# Fitting a minibinder to a bacterial ASCH domain

How can one small protein complement a surface that mixes oily rings, positive charges and exposed backbone? Rings call for nonpolar neighbours, charges for counter-charges, and backbone groups for precisely placed hydrogen bonds. This site on a bacterial ASCH domain-containing protein, built mostly from loops, poses all three problems at once.

Target sequence: MTTKPAVPALPSLDNLDTLRPPGVSTLPGLFRRHPDLPRVALSIRQPWSFFVVHGFKDIENRTWRTHFRGPVLIHAGGTPEPIYIEDEEFISSALGRPYPQDLSEGHAPVGGIVGVAEIVDCVTVSRSPWFGGPFGFVLRNARPLPFVPLKGKRGFFPV

Starting binder, 87 residues: MTKEEKVKVLKNYFVKISIKERKKEYPELKDVPDEDLEVEINIIELEKTEELLFSIAVSKFDGELFSDFLVYEKDLDKKVKEALKNQ

The two are predicted to dock like this:
Amino acid sequence: MTTKPAVPALPSLDNLDTLRPPGVSTLPGLFRRHPDLPRVALSIRQPWSFFVVHGFKDIENRTWRTHFRGPVLIHAGGTPEPIYIEDEEFISSALGRPYPQDLSEGHAPVGGIVGVAEIVDCVTVSRSPWFGGPFGFVLRNARPLPFVPLKGKRGFFPV
Amino acid sequence: MTKEEKVKVLKNYFVKISIKERKKEYPELKDVPDEDLEVEINIIELEKTEELLFSIAVSKFDGELFSDFLVYEKDLDKKVKEALKNQ
């Protein structure tokens, strides 16, 4: 019997070895092993979903407000977002450390489920360095999951 | 009414609301016929809270506008009555 820490520390970005998906699964296999996972997903393009599922990024920015609250599967969109120097500067500032230049598709796969998080609020102002607005979905309790290849849909979608 | 029939009534109602709200927010949509708007709907059962989430995207020619609506399963009959009254 082990006691779990109350709030785990953020993982280190100095060595990305531990920030790969913990495996690959099918959707039925994922739910069989994790029956308490939600059946609702939200698609977020990489590399943003990598930072979400590892607990770094606590705001998902959208042009629309949501009333949804609760656990949601994080789906990495099939097309990664192009990341320019301005985006790396934003991410570095939000992290309080340099953008990890060795971040790869092995850490941040596309076109599938990559983790789970909880939406606890939807805000129009926030002190989070990840907030860009106009709406921020406030995220808590994020964790990575085995990668499940899956085509995404717009908005919240059933899995 | 079956649950499926209630959900269909609410779906149609929330789509109409979504289109109406988007047309208020975006003047360029006011003259676009409703049939020229693309609508994507996802309906999700939220087991832990016993809610239905209606996730509705209303597309204009080049963009998407999103709304969501939450209905507790215990409130389906009440919400259906409201929807039918306002049709």
């Amino acid at each position: 019997m082990t006691t779990k820490p109350a709030v785990p520390a953020l993982p280190s970005l100095d060595n990305l070895d531990t920030l790969r998906p913990p495996g690959v699964s099918t959707l039925p296999g994922l739910f069989r092993r994790h029956p308490d996972l939600p059946r609702v997903a939200l698609s977020i393009r990489q590399p943003w979903s990598f930072f979400v599922v590892h607990g770094f990024k606590d705001i998902e920015n959208r042009t629309w407000r949501t009333h949804f609250r609760g656990p949601v599967l994080i789906h990495a969109g099939g097309t990664p977002e192009p990341i320019y120097i301005e985006d790396e500067e934003f991410i570095s500032s939000a992290l309080g450390r340099p953008y990890p230049q060795d971040l790869s598709e092995g850490h941040a796969p596309v076109g599938g489920i990559v983790g789970v998080a909880e939406i606890v609020d939807c805000v129009t102002v926030s002190r989070s360095p990840w907030f860009g607005g106009p709406f921020g979905f406030v995220l808590r309790n994020a964790r990575p999951l085995p990668f499940v290849p899956l085509k995404g849909k717009r908005g919240f979608f059933p899995v | 009414m079956t649950k499926e029939e209630k959900v269909k009534v609410l779906k149609n109602y929330f789509v109409k609301i979504s289109i109406k709200e988007r047309k208020k927010e975006y003047p360029e949509l006011k003259d676009v016929p409703d049939e020229d708007l693309e609508v994507e709907i996802n309906i999700i059962e939220l087991e832990k809270t016993e809610e239905l989430l209606f996730s509705i995207a209303v597309s204009k020619f080049d963009g998407e506008l999103f709304s969501d609506f939450l209905v507790y399963e215990k409130d389906l009959d009440k919400k259906v009555k409201e929807a039918l009254k306002n049709q």

All structures here are predicted, and every outcome comes from a computer's assessment of those structures, with nothing measured.

The binder meets the target with three strands. The first presents Glu40, Asn42, Ile44 and Leu46, the second Leu53, Ser55 and Ser59, and the third Glu64, Phe66, Asp68 and Leu70. Each step edits the template, meaning the best binder so far.

## Step 1: F66K

Q: What happens when lysine replaces Phe66 on the binder's third strand?

A: F66K scores below the template and is dropped. The ring lies against target Trp64, Arg154 and Gly155, whereas lysine keeps only Trp64 and Gly155. Binder Asp68 also loses a hydrogen bond to target His67. A positive charge may be unwelcome so near an arginine.

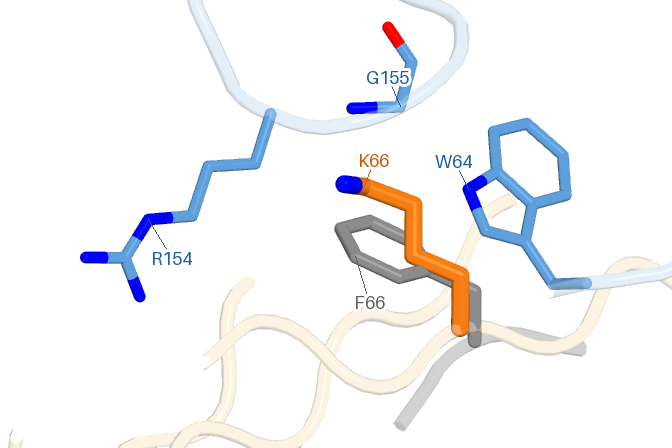
F66K beside target Trp64, Arg154 and Gly155, with the old side chain gray, the new one orange and target residues blue. The close-ups each come from a single predicted structure, whose polar contacts are dashed; a bond that most other predictions lack is treated as absent in the text.

## Step 2: E25Q/F66E

Q: How does glutamate fare at that position, together with glutamine at 25 in the first helix?

A: E25Q/F66E scores above the template and replaces it. Glu66 stays against target Trp64 and hydrogen-bonds to the Gly155 backbone, while Gln25 only grazes target Thr63. Binder Glu40 and Ala57 gain contacts with target Arg154, and binder Glu64 with Thr63, though Asp68 again loses its bond to target His67. An acid plausibly suits this basic neighbourhood, but the two edits share the credit.

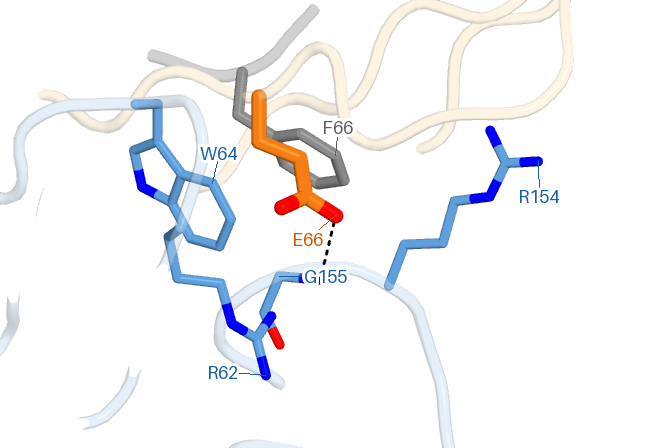
F66E with target Arg62, Trp64, Arg154 and Gly155.

## Step 3: R22F/E51K/S59V

Q: What comes of phenylalanine in the first helix, plus lysine and valine on the second strand?

A: R22F/E51K/S59V scores above the template, and all three edits carry forward. Ser59 hydrogen-bonds to target Arg154, and Val59 rests against that residue instead, as arginine's carbon stem allows. Binder Asp68 regains its bond to target His67. Positions 22 and 51 have no lasting target contact before or after, yet their contribution cannot be excluded.

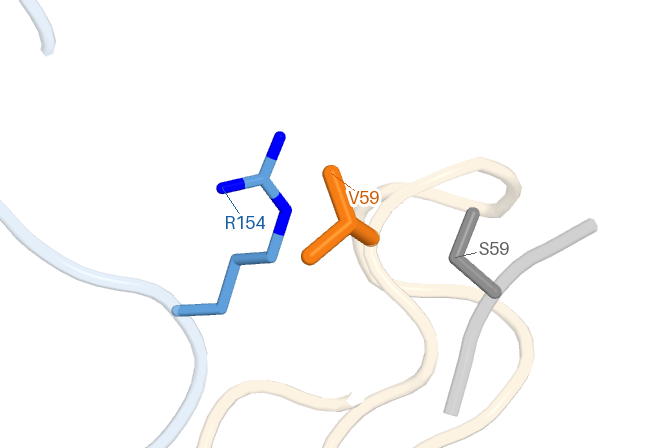
S59V next to target Arg154.

## Step 4: N42Y/E66K

Q: Suppose the first strand takes tyrosine at 42 and the third takes lysine at 66?

A: N42Y/E66K scores far below the template, and the variant cannot be reliably placed on the target. In the template, Asn42 hydrogen-bonds to the backbone of target Arg154 and Phe156 while nestling against Phe157 and Pro158. Tyrosine probably cannot reproduce that short-range geometry, and the charge reversal at 66 may add to the damage.

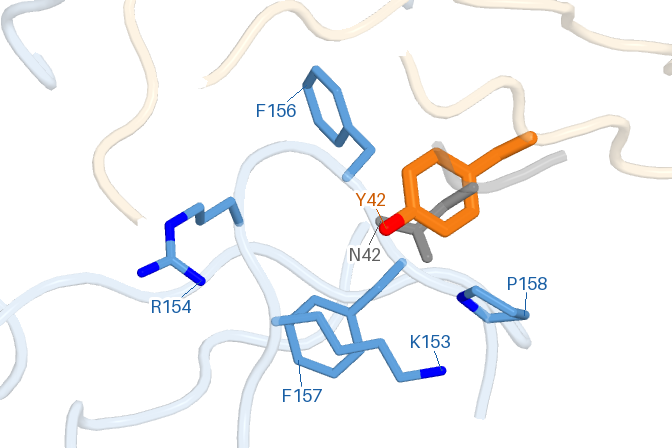
N42Y laid onto the earlier design's pose, among target Lys153, Arg154, Phe156, Phe157 and Pro158.

## Step 5: S55D/D68Y

Q: What if the second strand gains an aspartate while the third trades one for tyrosine?

A: With S55D/D68Y, the design scores far below the template and has no dependable binding arrangement. Binder Ser55 ordinarily bonds to the backbone of target Phe156, and binder Asp68 to target Trp64, Thr66 and His67. A partly buried charge at 55 or a bulky ring at 68 could upset those bonds.

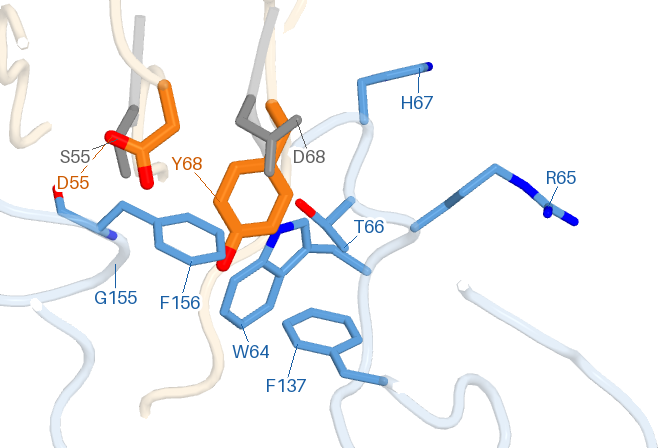
S55D and D68Y laid onto the earlier design's pose, near target Trp64, Thr66, His67 and Phe156.

## Step 6: E40W/E64T

Q: How does the binder respond when two glutamates become tryptophan and threonine?

A: E40W/E64T scores far below the template, and the binder shifts on the target. Glu40 forms a salt bridge with target Arg154 and bonds to its backbone, whereas Trp40 merely leans on target Trp64 and Arg154. Binder position 64 exchanges a backbone bond to target Thr63 for a faint touch on Arg154. The new packing apparently fails to repay the lost polar contacts.

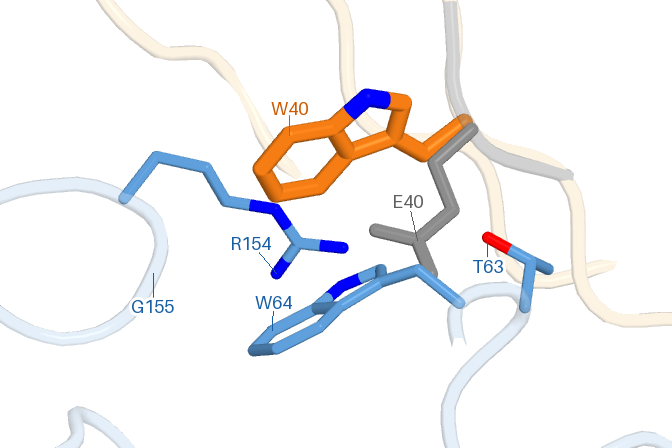
E40W with the old binder laid onto the new pose, beside target Thr63, Trp64, Arg154 and Gly155.

## Step 7: N42W/I44M/E66D

Q: What about tryptophan and methionine on the first strand, with a shorter acid at 66?

A: The N42W/I44M/E66D variant scores far below the template, with its placement left uncertain. Template Ile44 sits among target Val40, Phe156, Phe157 and Pro158. Methionine changes the shape offered there, tryptophan removes the Asn42 amide, and aspartate may fall short of target Gly155. Any of these could be responsible.

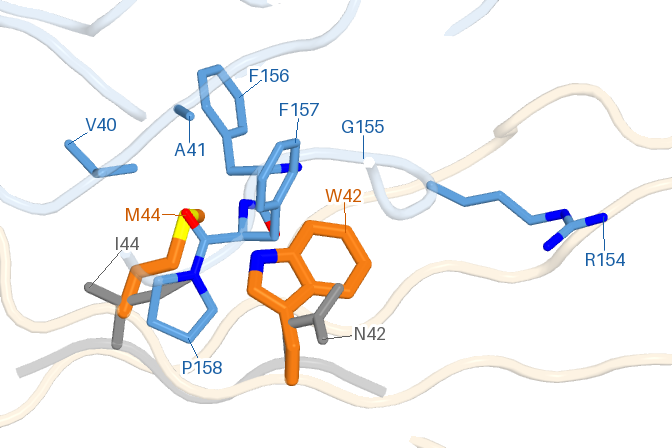
N42W and I44M laid onto the earlier design's pose, facing target Val40, Arg154, Phe156, Phe157 and Pro158.

## Step 8: E40Q/I44H/E64M

Q: Where do glutamine at 40, histidine at 44 and methionine at 64 take the binder?

A: E40Q/I44H/E64M scores far below the template, and no trustworthy complex emerges. Glutamine cannot keep Glu40's salt bridge to target Arg154, methionine removes another acid, and histidine brings polar atoms to a hydrophobic patch. Lost charge pairing and poorer burial are both plausible causes.

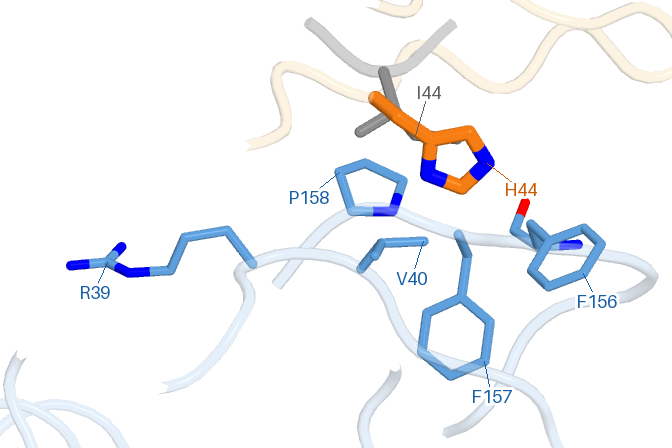
I44H laid onto the earlier design's pose, with target Arg39, Val40, Phe156, Phe157 and Pro158.

## Step 9: I44V/E66H

Q: What follows from valine at binder position 44 and histidine at 66?

A: I44V/E66H also scores far below the template, without a reliable placement. Valine is one carbon smaller than isoleucine and may underfill the patch around target Phe156. Histidine removes the carboxylate that bonds to the backbone of target Gly155. The two effects cannot be separated here.

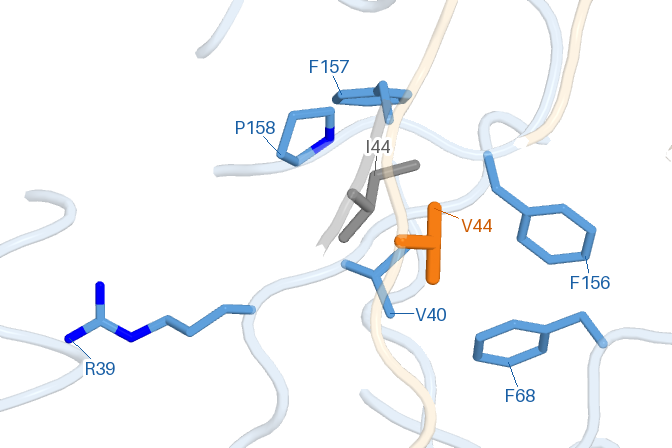
I44V amid target Val40, Phe68, Phe156, Phe157 and Pro158.

## Step 10: S67T

Q: What does one extra methyl group do at position 67 of the third strand?

A: S67T scores far below the template. Ser67 just brushes target Trp64, Thr67 has no persistent target contact, and binder Glu40 loses its contact with target Lys153. These small differences do not explain so large a drop.

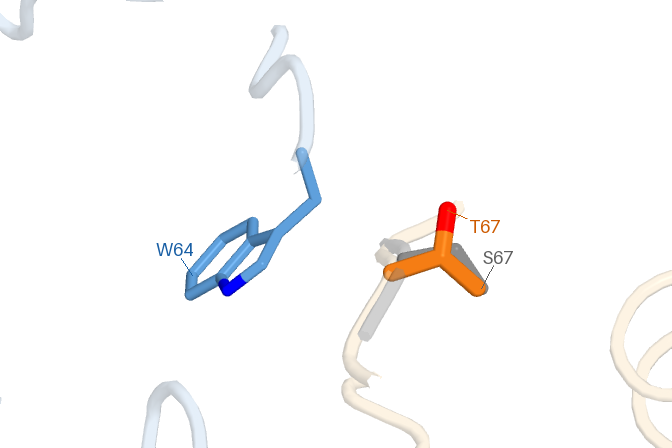
S67T near target Trp64.

## Step 11: G63K

Q: How does lysine do in place of Gly63 on the same strand?

A: G63K scores above the template and becomes the new one. Neither residue holds a contact with the target, so the interface offers no clear explanation. Binder Glu40 loses its contact with target Lys153 here too, which suggests that this loss alone does not account for the preceding result.

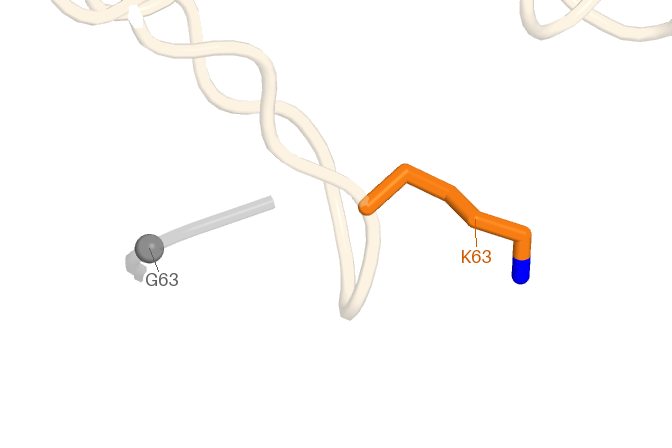
G63K with the old binder laid onto the new pose and no target residue close enough to draw.

## Step 12: E45P/S67T

Q: What happens when threonine at 67 comes with proline at 45 on the first strand?

A: E45P/S67T scores below the template. Position 45 stays out of contact, and position 67 skims target Trp64 either way. Proline lacks a backbone NH and often disturbs strands, but the contacts reveal no cause.

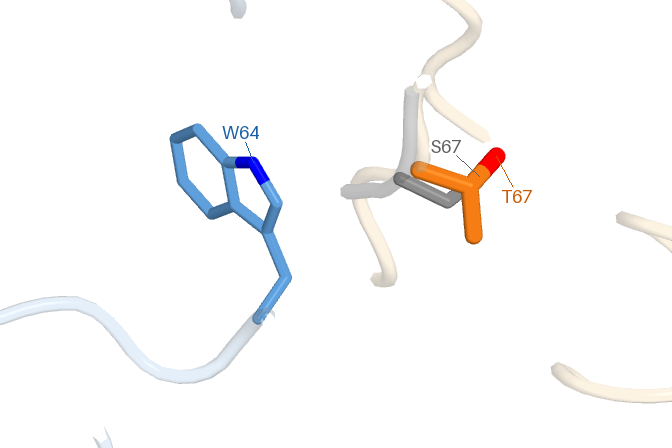
S67T alongside target Trp64.

## Step 13: L53I

Q: How does isoleucine compare with its isomer Leu53 on the second strand?

A: L53I scores far below the template. Leucine reaches both Phe68 and Phe156 of the target, while isoleucine reaches only Phe68. Binder Leu70 gains a contact with target His67, evidently too little to compensate. Since size and polarity hardly change, the position of the branch probably decides the fit.

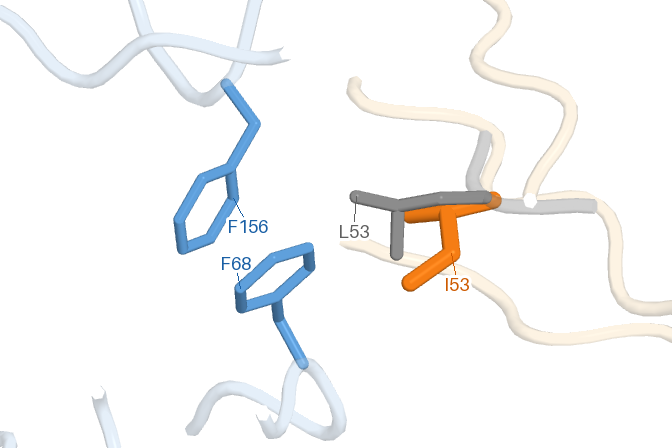
L53I with target Phe68 and Phe156.

## Step 14: L53Y/S55D/A57R

Q: Suppose the second strand presents tyrosine, aspartate and arginine?

A: Together, L53Y/S55D/A57R score far below the template and leave the binding arrangement unresolved. Template Leu53 and Ser55 both touch target Phe156, and Ala57 touches target Arg154. All three replacements are larger and may crowd this surface, while Arg57 would also put like charges together.

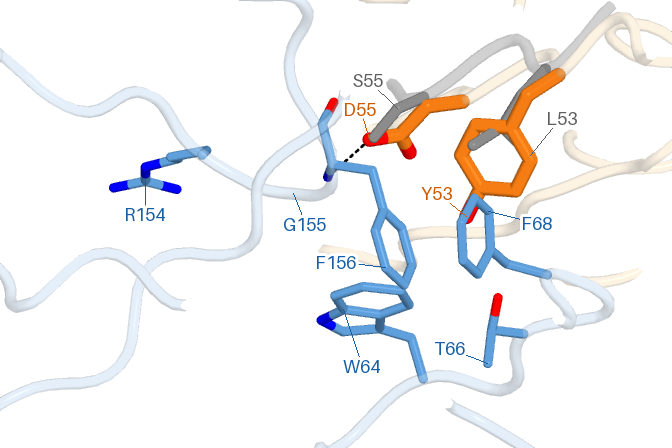
L53Y and S55D near target Trp64, Phe68, Arg154 and Phe156.

## Step 15: K6M/I56T/S67T

Q: What results from methionine in the first helix and threonines at 56 and 67?

A: K6M/I56T/S67T scores about level with the template, which is retained. Positions 6 and 56 remain off the interface, while Thr67 settles against target Trp64. Target Arg154 gains hydrogen bonds to the backbone of binder Val58, Phe61 and Lys63, but loses its salt bridge to Glu38 and some contacts with Glu40. These changes may cancel, and the cost of Thr67 seems to depend on context.

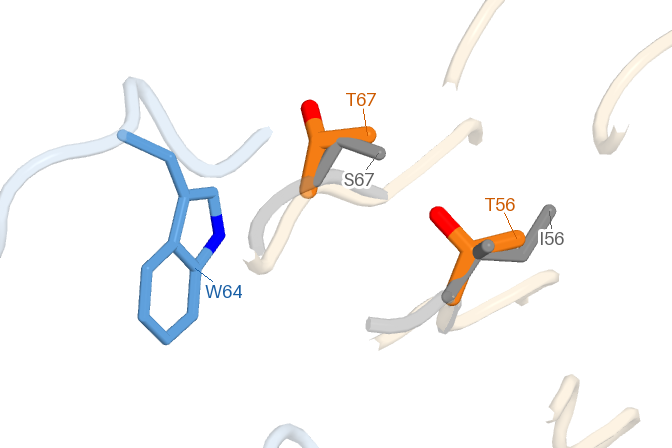
S67T and I56T with target Trp64.

## Step 16: I17K/E50K/E66A

Q: What is the effect of lysines at binder positions 17 and 50, with alanine at 66?

A: I17K/E50K/E66A scores far below the template and yields no convincing placement. In this template, Glu66 forms a salt bridge with target Arg62 besides contacting Trp64 and Gly155, and alanine lacks its charge and reach. Ile17 in the first helix and Glu50 on the second strand lie off the interface, but lysines there could disturb the fold or add repulsion from this basic site.

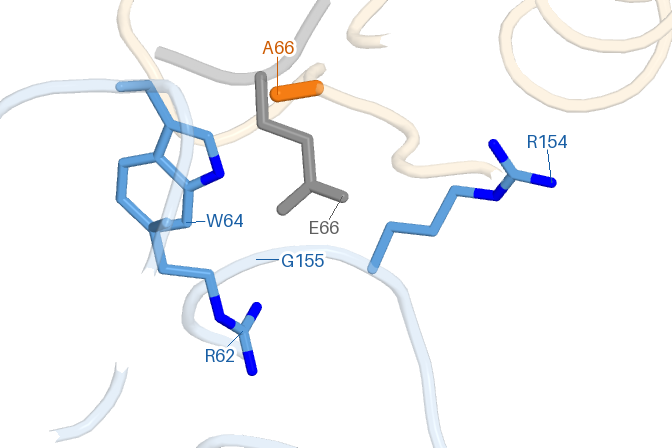
E66A with target Arg62, Trp64, Arg154 and Gly155.

## The resulting design: R22F/E25Q/E51K/S59V/G63K/F66E

The best design overall is the template from step 11, which carries the edits of steps 2, 3 and 11. It scores far above the starting binder, and its interface is predicted with confidence.

Final sequence: MTKEEKVKVLKNYFVKISIKEFKKQYPELKDVPDEDLEVEINIIELEKTEKLLFSIAVVKFDKELESDFLVYEKDLDKKVKEALKNQ

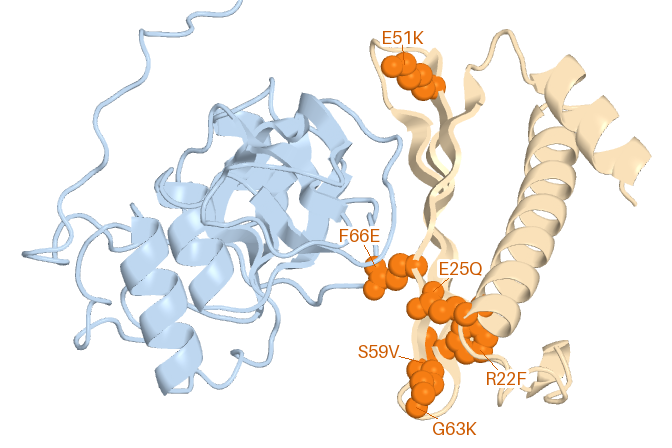
The whole final complex, with the target pale blue, the binder pale orange and side chains that differ from the start as orange spheres.

## What this target wants from a binder

The predictions favor acids facing the target's arginines. Binder Glu38, Glu40 and Glu64 pair with target Arg154, which also rests against the small nonpolar Ala57 and Val59. Binder Glu66 pairs with target Arg62 and bonds to the Gly155 backbone.

They also favor closely fitted aliphatic side chains, binder Ile44, Leu46 and Leu53, over the patch formed by target Val40, Phe68, Phe156, Phe157 and Pro158. Short polar side chains fasten the target's loops: binder Asn42 and Ser55 bond to the backbone around Phe156, and binder Asp68 to target Trp64, Thr66 and the His67 backbone.

The clearest things to avoid in the binder, each tested alone, are lysine at 66, isoleucine at 53 and threonine at 67, although the last is tolerated in one combination. Aromatic rings at 42, aspartate at 55, replacements for Ile44 and removal of the acids at 40, 64, 66 or 68 also accompany much poorer predicted binding, but always alongside other edits, so their individual costs remain uncertain.